# Mutations in a nanobody modelled against Acidithiobacillus Rof

A tryptophan on a helix stands out in this site on the transcriptional antiterminator Rof from Acidithiobacillus. The rest of the site consists mostly of β-strands bearing a mixture of charged and nonpolar side chains.

Target sequence: MASEPPYIPIGCALHSELELAAIQRRRVRLQLRDGRELRGIIADVWTEKGREYLRLRSEDGKEQVVDLAWMESVG

Starting nanobody (VHH) sequence: QVQLQESGGGLVQAGGSLRLSCAASGNTDSIEFTGWYRQAPGKERELVAGIRSGGGTDYADSVKGRFTISRDNAKNTVYLQMNSLKPEDTAVYYCAVDLDPRVIDYDDPDYWGQGTQVTVSS

Backbone model:
């Protein structure tokens, strides 16, 4: 049977940086472990069922929900 | 492949209620997000309510407190309970799903239903 990939939470430094960027409403660049880059303002960061997510809003009004386990870095 | 079938639309007086159903078939174990969208004539399609596989929900501000999204996993069906309907809720309502566990793109889901008309008369 195929299994789900393990959940690996991001480190404290990256988590703190994301939370600060959300509070400051700073425009960010999110680098994901699969090579994607997402840009926008972090509107929310939260936990549900033991996993952490962020809500990203781009300038053109698009909205995405990102699982933080797939975050590589924030700029 | 996922196929979606909406049902439950119709004509209702303002203040009334409808329940929309979105029955999914095919590769339903891969669904990470199911959303209800609506599009009124001359307007852009908008997310009304969504439910993630983990149970978290999102609602448009215009429907909070009036609409409730829910899921019955045994039936592979997502419901939208619409209460206190207003004429401005008149639109075609679409069910859509996204399969990406990493990033849910609310503006570009993977599969769409054909839509069901909801008309609210004053």
């Amino acid at each position: 049977m195929a299994s789900e990939p393990p959940y690996i939470p991001i480190g404290c430094a990256l988590h703190s940086e994301l939370e600060l960027a959300a509070i400051q409403r700073r425009r960010v660049r999110l680098q994901l472990r699969d090579g994607r880059e997402l840009r926008g303002i972090i509107a929310d960061v939260w936990t549900e069922k033991g996993r952490e997510y962020l809500r990203l809003r781009s300038e053109d009004g698009k909205e995405q929900v990102v699982d933080l386990a797939w975050m590589e870095s924030v700029g | 492949q996922v196929q979606l079938q909406e049902s439950g639309g119709g004509l209702v007086q303002a203040g009334g209620s409808l329940r929309l159903s979105c029955a999914a078939s095919g590769n339903t174990d891969s669904i990470e997000f199911t959303g209800w969208y609506r599009q009124a004539p001359g307007k852009e399609r908008e997310l009304v309510a969504g439910i993630r596989s983990g149970g978290g929900t999102d609602y448009a501000d215009s429907v909070k407190g009036r609409f409730t999204i829910s899921r019955d996993n045994a039936k592979n069906t997502v419901y939208l309970q619409m209460n206190s309907l207003k004429p401005e809720d008149t639109a075609v309502y679409y069910c859509a799903v996204d399969l990406d566990p990493r990033v849910i793109d609310y503006d570009d889901p993977d599969y769409w239903g054909q839509g069901t008309q909801v008309t609210v008369s004053s």

All structures and binding effects described here are computed, and none has been measured. Residues are numbered sequentially along each chain, not by an antibody scheme. Each trial mutates the baseline, meaning the best nanobody so far.

Trial 1. Asp58→Gln replaces a CDR2 residue that forms a salt bridge with target Arg55. Predicted affinity is far lower than for the starting design, and no reliable binding pose emerges. A neutral amide probably cannot stand in for the charge pair.

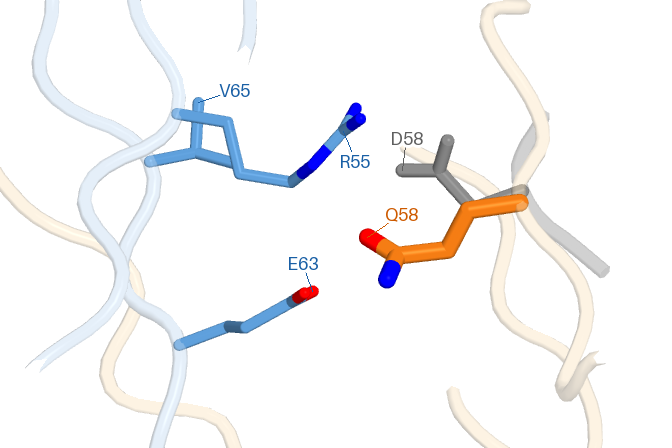
Asp58→Gln with target Arg55, Glu63 and Val65, showing the old side chain in gray, the new one in orange and target residues in blue. Only one of the repeated predictions is pictured each time, with dashes for its possible hydrogen bonds; only those that persist from model to model count as bonds in the text.

Trial 2. Arg52→Lys alters a CDR2 residue that pairs with target Glu48 and lies near the like-charged target Arg55. The mutation is strongly disfavored by the calculation, and the nanobody's placement becomes uncertain. Since lysine keeps the charge, arginine's reach or hydrogen-bonding geometry may be what matters.

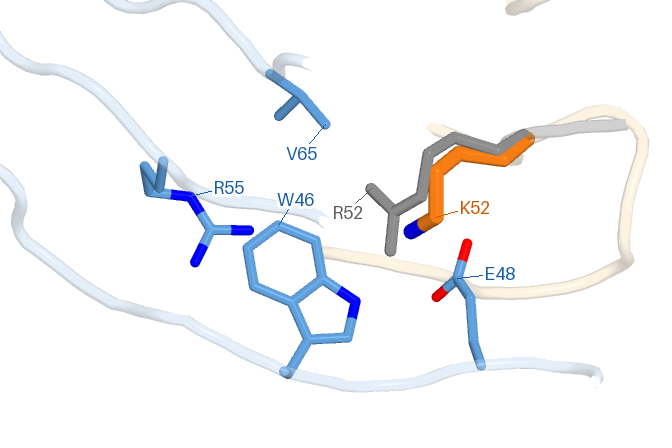
Arg52→Lys overlaid on the baseline pose, with target Trp46, Glu48, Arg55 and Val65.

Trial 3. Asp58→Ala shortens the partner of target Arg55 to a methyl group. The variant scores far below the baseline and has no dependable pose. Alanine is unlikely to crowd anything, which points to the missing carboxylate.

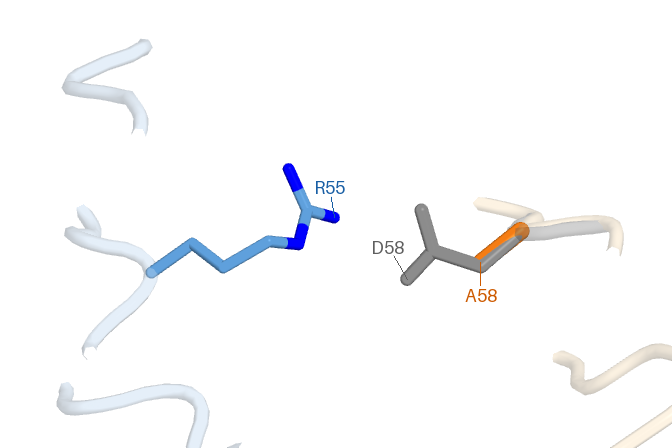
Asp58→Ala overlaid on the baseline pose, with target Arg55.

Trial 4. Asp105→His changes a CDR3 residue resting against target Gln64. It is predicted to impair binding. The model does not settle on a complex, so a poor fit of the larger ring is only a conjecture.

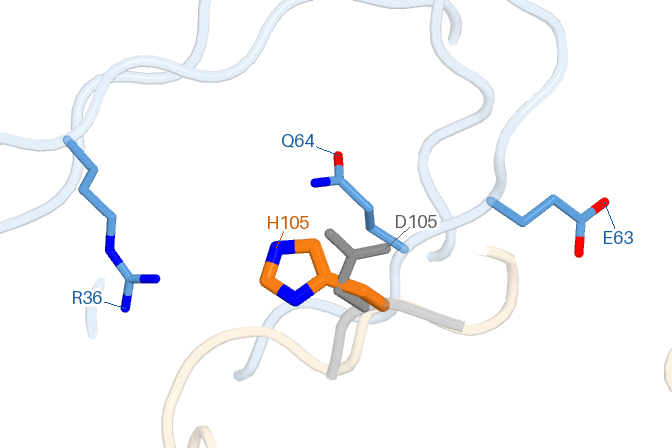
Asp105→His with target Arg36, Glu63 and Gln64.

Trial 5. Asp58→Asn puts an amide of similar size in place of the carboxylate paired with target Arg55. It ranks far lower, with no trustworthy pose. Because the shape is nearly preserved, the negative charge appears to be the important feature.

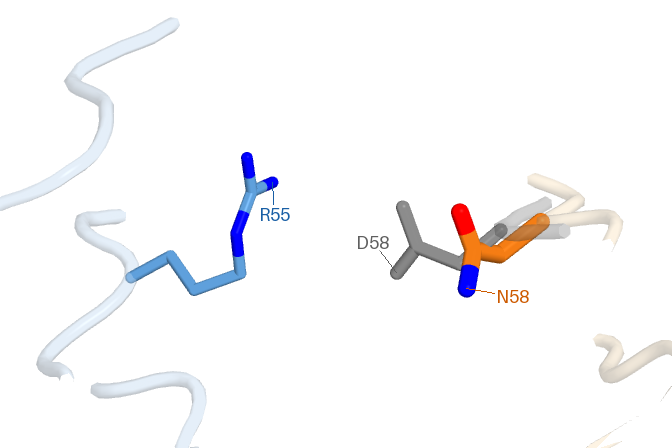
Asp58→Asn with target Arg55.

Trial 6. Gly54→Ser and Gly56→Tyr add side chains to CDR2, where the glycines only graze target Lys49 and Glu48, respectively. The pair scores below the baseline. Ser54 hydrogen-bonds to target Glu48 and lies against it and Lys49, while Tyr56 meets target Trp46 and Glu48. These added contacts do not explain the decline, though the loop may need glycine's flexibility at one or both positions.

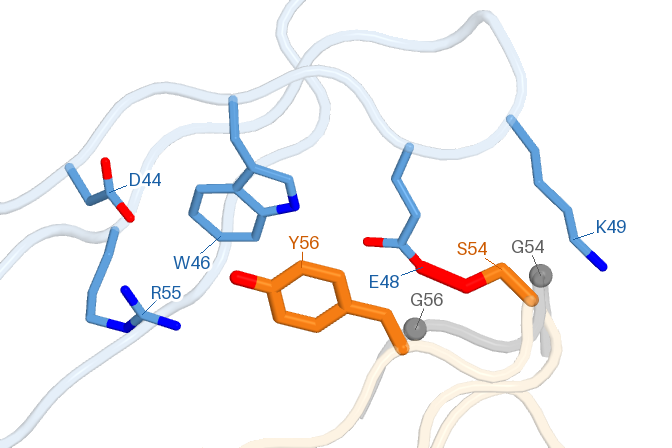
Gly54→Ser and Gly56→Tyr with target Trp46, Glu48, Lys49 and their neighbors.

Trial 7. Arg102→Ile replaces a CDR3 residue that forms a salt bridge with target Asp34, sits near target Arg36 and leans on target Trp70. Its backbone also hydrogen-bonds to that of target Asp67. Predicted affinity is higher, and the variant becomes the baseline. Ile102 keeps the backbone bond and fits against Asp34 and Trp70. Nonpolar packing and relief of repulsion from Arg36 plausibly outweigh the lost salt bridge.

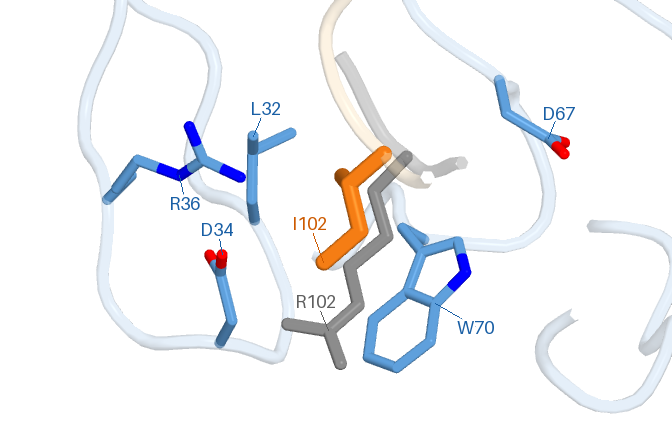
Arg102→Ile with target Leu32, Asp34, Arg36, Asp67 and Trp70.

Trial 8. Asp100→Glu and Val103→Tyr are combined in CDR3. Asp100 forms a salt bridge with target Arg36, and Val103 nestles among target Arg36, Leu38, Gln64 and Val66. The combination is predicted to impair binding severely and gives no well-defined complex. The longer acid may misalign the bridge, or the ring may overfill the valine's space; the two effects cannot be separated.

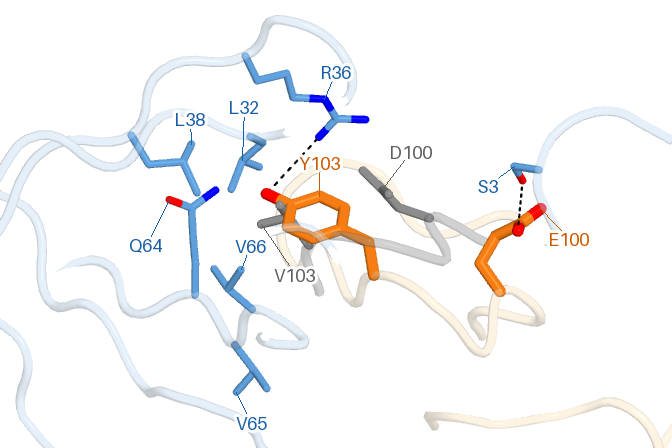
Asp100→Glu and Val103→Tyr with target residues including Arg36, Leu38, Gln64 and Val66.

Trial 9. Asp58→Ser offers target Arg55 a small hydroxyl group in place of its salt-bridge partner. Predicted affinity is much lower. Ser58 makes no lasting target contact, and a new hydrogen bond from the backbone of nanobody Gly56 to target Glu48 evidently does not compensate. As with glutamine, alanine and asparagine, loss of charge is the likely cause.

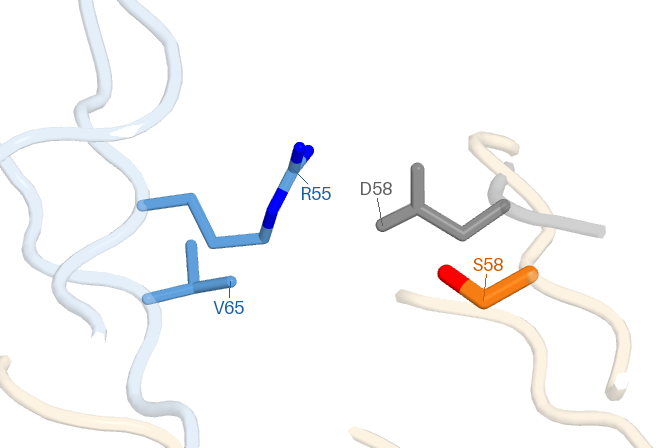
Asp58→Ser with target Arg55 and Val65.

Trial 10. Ile102→Asp places an acid where isoleucine touches target Asp34 and Trp70 and shares a backbone bond with target Asp67. The calculation strongly disfavors it, and the binding mode is unresolved. Although target Arg36 is nearby, repulsion from the two target aspartates and loss of nonpolar packing probably dominate.

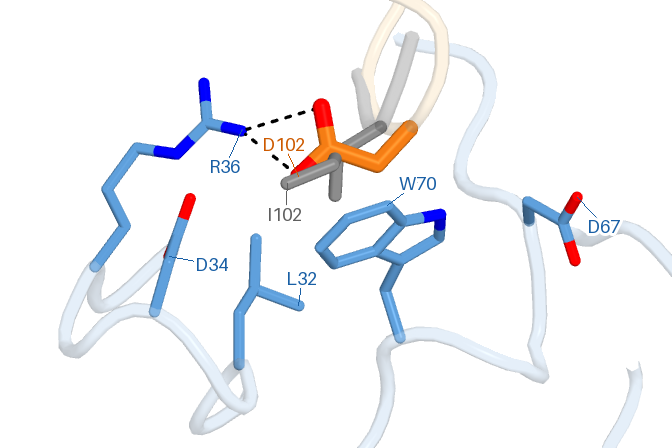
Ile102→Asp with target Leu32, Asp34, Arg36, Asp67 and Trp70.

Trial 11. Asp107→Gln changes a CDR3 residue that lies against target Lys62 and hydrogen-bonds to the backbone of target Glu63. The variant scores above the baseline and is carried forward along with Ile102. Gln107 makes the same contacts, so these do not account for the gain. Removing a negative charge near Glu63 may help.

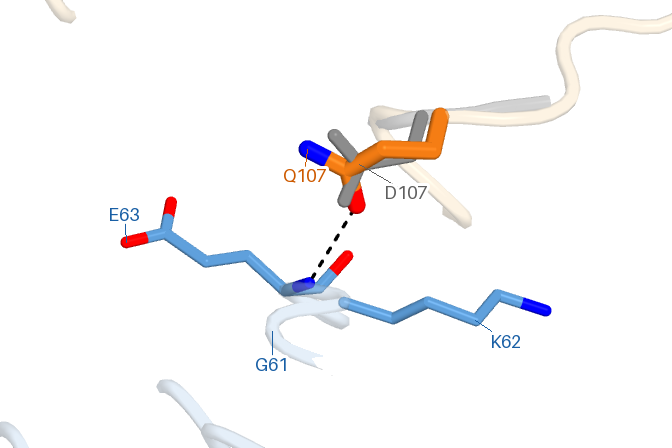
Asp107→Gln with target Gly61, Lys62 and Glu63.

Trial 12. Val103→Trp and Asp105→Glu enlarge two CDR3 residues. Val103 contacts target Arg36, Leu38, Gln64 and Val66, while Asp105 touches target Gln64 and, in this baseline, forms a salt bridge with target Lys62. The variant ranks far lower and cannot be placed with confidence. Crowding by tryptophan would fit the earlier tyrosine result, but the glutamate may also contribute.

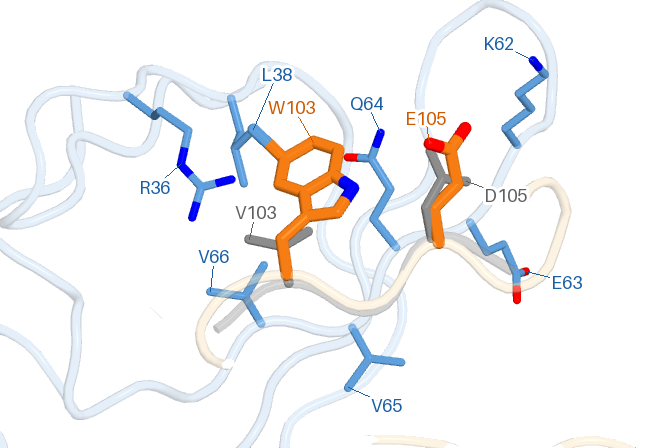
Val103→Trp and Asp105→Glu with target Arg36, Leu38 and Lys62 through Val66.

Trial 13. Val103→Gln mutates only the valine that sits among target Arg36, Leu38, Gln64 and Val66. Predicted affinity is far lower, and no convincing pose remains. A longer, polar side chain probably suits the nonpolar surfaces of Leu38 and Val66 poorly.

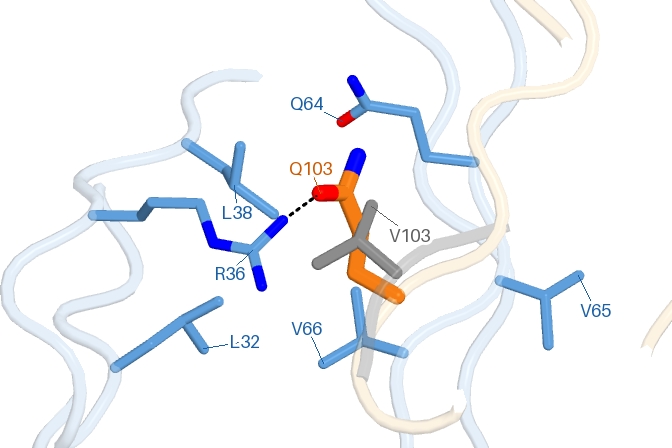
Val103→Gln with target residues including Arg36, Leu38, Gln64 and Val66.

Trial 14. Ile102→Thr and Val103→Ile alter adjacent residues, the first touching target Asp34 and Trp70, the second target Arg36, Leu38, Gln64 and Val66. The pair scores far below the baseline. Thr102 retains Trp70 and the backbone bond to target Asp67 but loses Asp34, while Ile103 trades Val66 for target Leu32. Nanobody Tyr106 also stops packing against target Glu63. Either mutation could be shifting the loop.

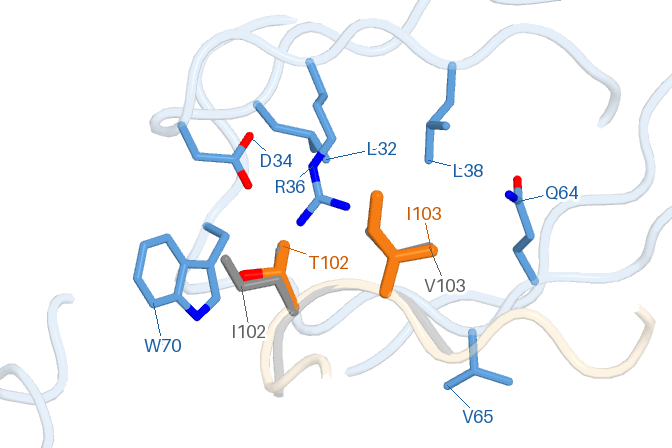
Ile102→Thr and Val103→Ile with target residues including Leu32, Asp34, Leu38 and Trp70.

Trial 15. Asp98→Asn and Asp105→Thr neutralize two CDR3 acids. Asp98 has no persistent target contact, whereas Asp105 pairs with target Lys62 and touches target Gln64. The combination is favored by the calculation, and both mutations join the baseline. Thr105 gives up the salt bridge but lies against both residues and hydrogen-bonds to Gln64, while Asn98 still lacks a steady contact. The new bond is a plausible cause, although an effect of Asn98 on loop shape or overall charge cannot be excluded.

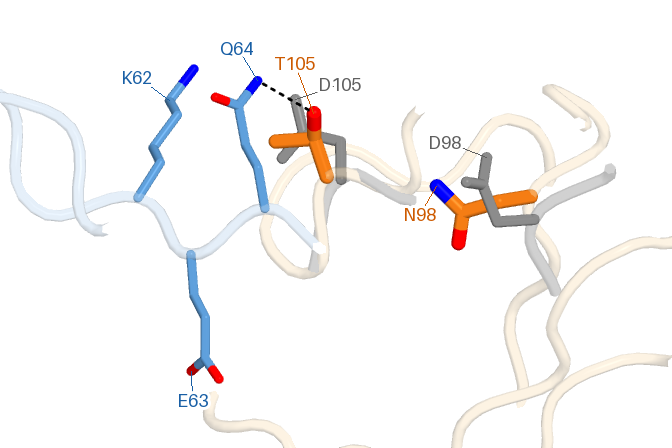
Asp98→Asn and Asp105→Thr with target Lys62, Glu63 and Gln64.

Trial 16. Val103→Ile, this time alone, adds one carbon to the side chain among target Arg36, Leu38, Gln64 and Val66. Predicted affinity is essentially unchanged, and the baseline keeps valine. Ile103 again exchanges Val66 for target Leu32, apparently an even trade. This suggests that the decline in trial 14 stems from Thr102 or its combination with Ile103, though the baselines differ.

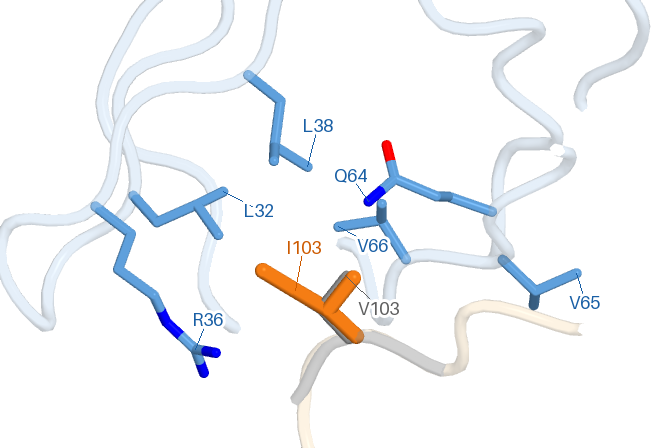
Val103→Ile with target Leu32, Arg36, Leu38 and Gln64 through Val66.

The best design is that of trial 15, which carries Asp98→Asn, Arg102→Ile, Asp105→Thr and Asp107→Gln. It ranks far higher than the starting nanobody, and its interface is predicted with confidence.

Final sequence: QVQLQESGGGLVQAGGSLRLSCAASGNTDSIEFTGWYRQAPGKERELVAGIRSGGGTDYADSVKGRFTISRDNAKNTVYLQMNSLKPEDTAVYYCAVNLDPIVITYQDPDYWGQGTQVTVSS

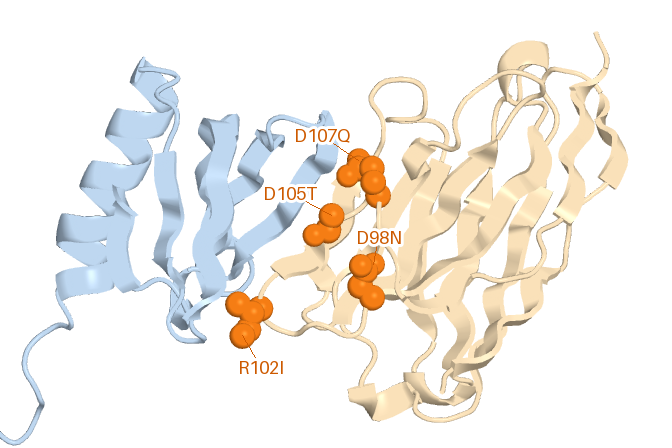
The final complex, with the target in pale blue, the nanobody in pale orange and side chains that differ from the start as orange spheres.

The predictions favor a CDR3 that runs along a target strand, with the backbones of nanobody residues 102, 104 and 106 hydrogen-bonded to those of target Asp67, Val65 and Glu63. At position 102, beside target Trp70, nonpolar isoleucine is preferred to arginine or aspartate. Position 103 suits a compact aliphatic residue, either valine or isoleucine. Neutral polar residues do well near target Lys62 to Gln64: glutamine at 107 and threonine at 105, the latter tested only with Asn98.

Charge pairs complete the modelled interface. In CDR2 the predictions strongly favor keeping Asp58 opposite target Arg55 and Arg52 opposite target Glu48. Nanobody Asp100 and Asp108 pair with target Arg36 and Lys62, though neither is tested alone. The changes to avoid, by these calculations, are a neutral residue at 58, lysine at 52, aspartate at 102, glutamine at 103, histidine at 105, and serine with tyrosine at 54 and 56. Aromatic residues at 103 also appear unsuitable, on the evidence of paired mutations only.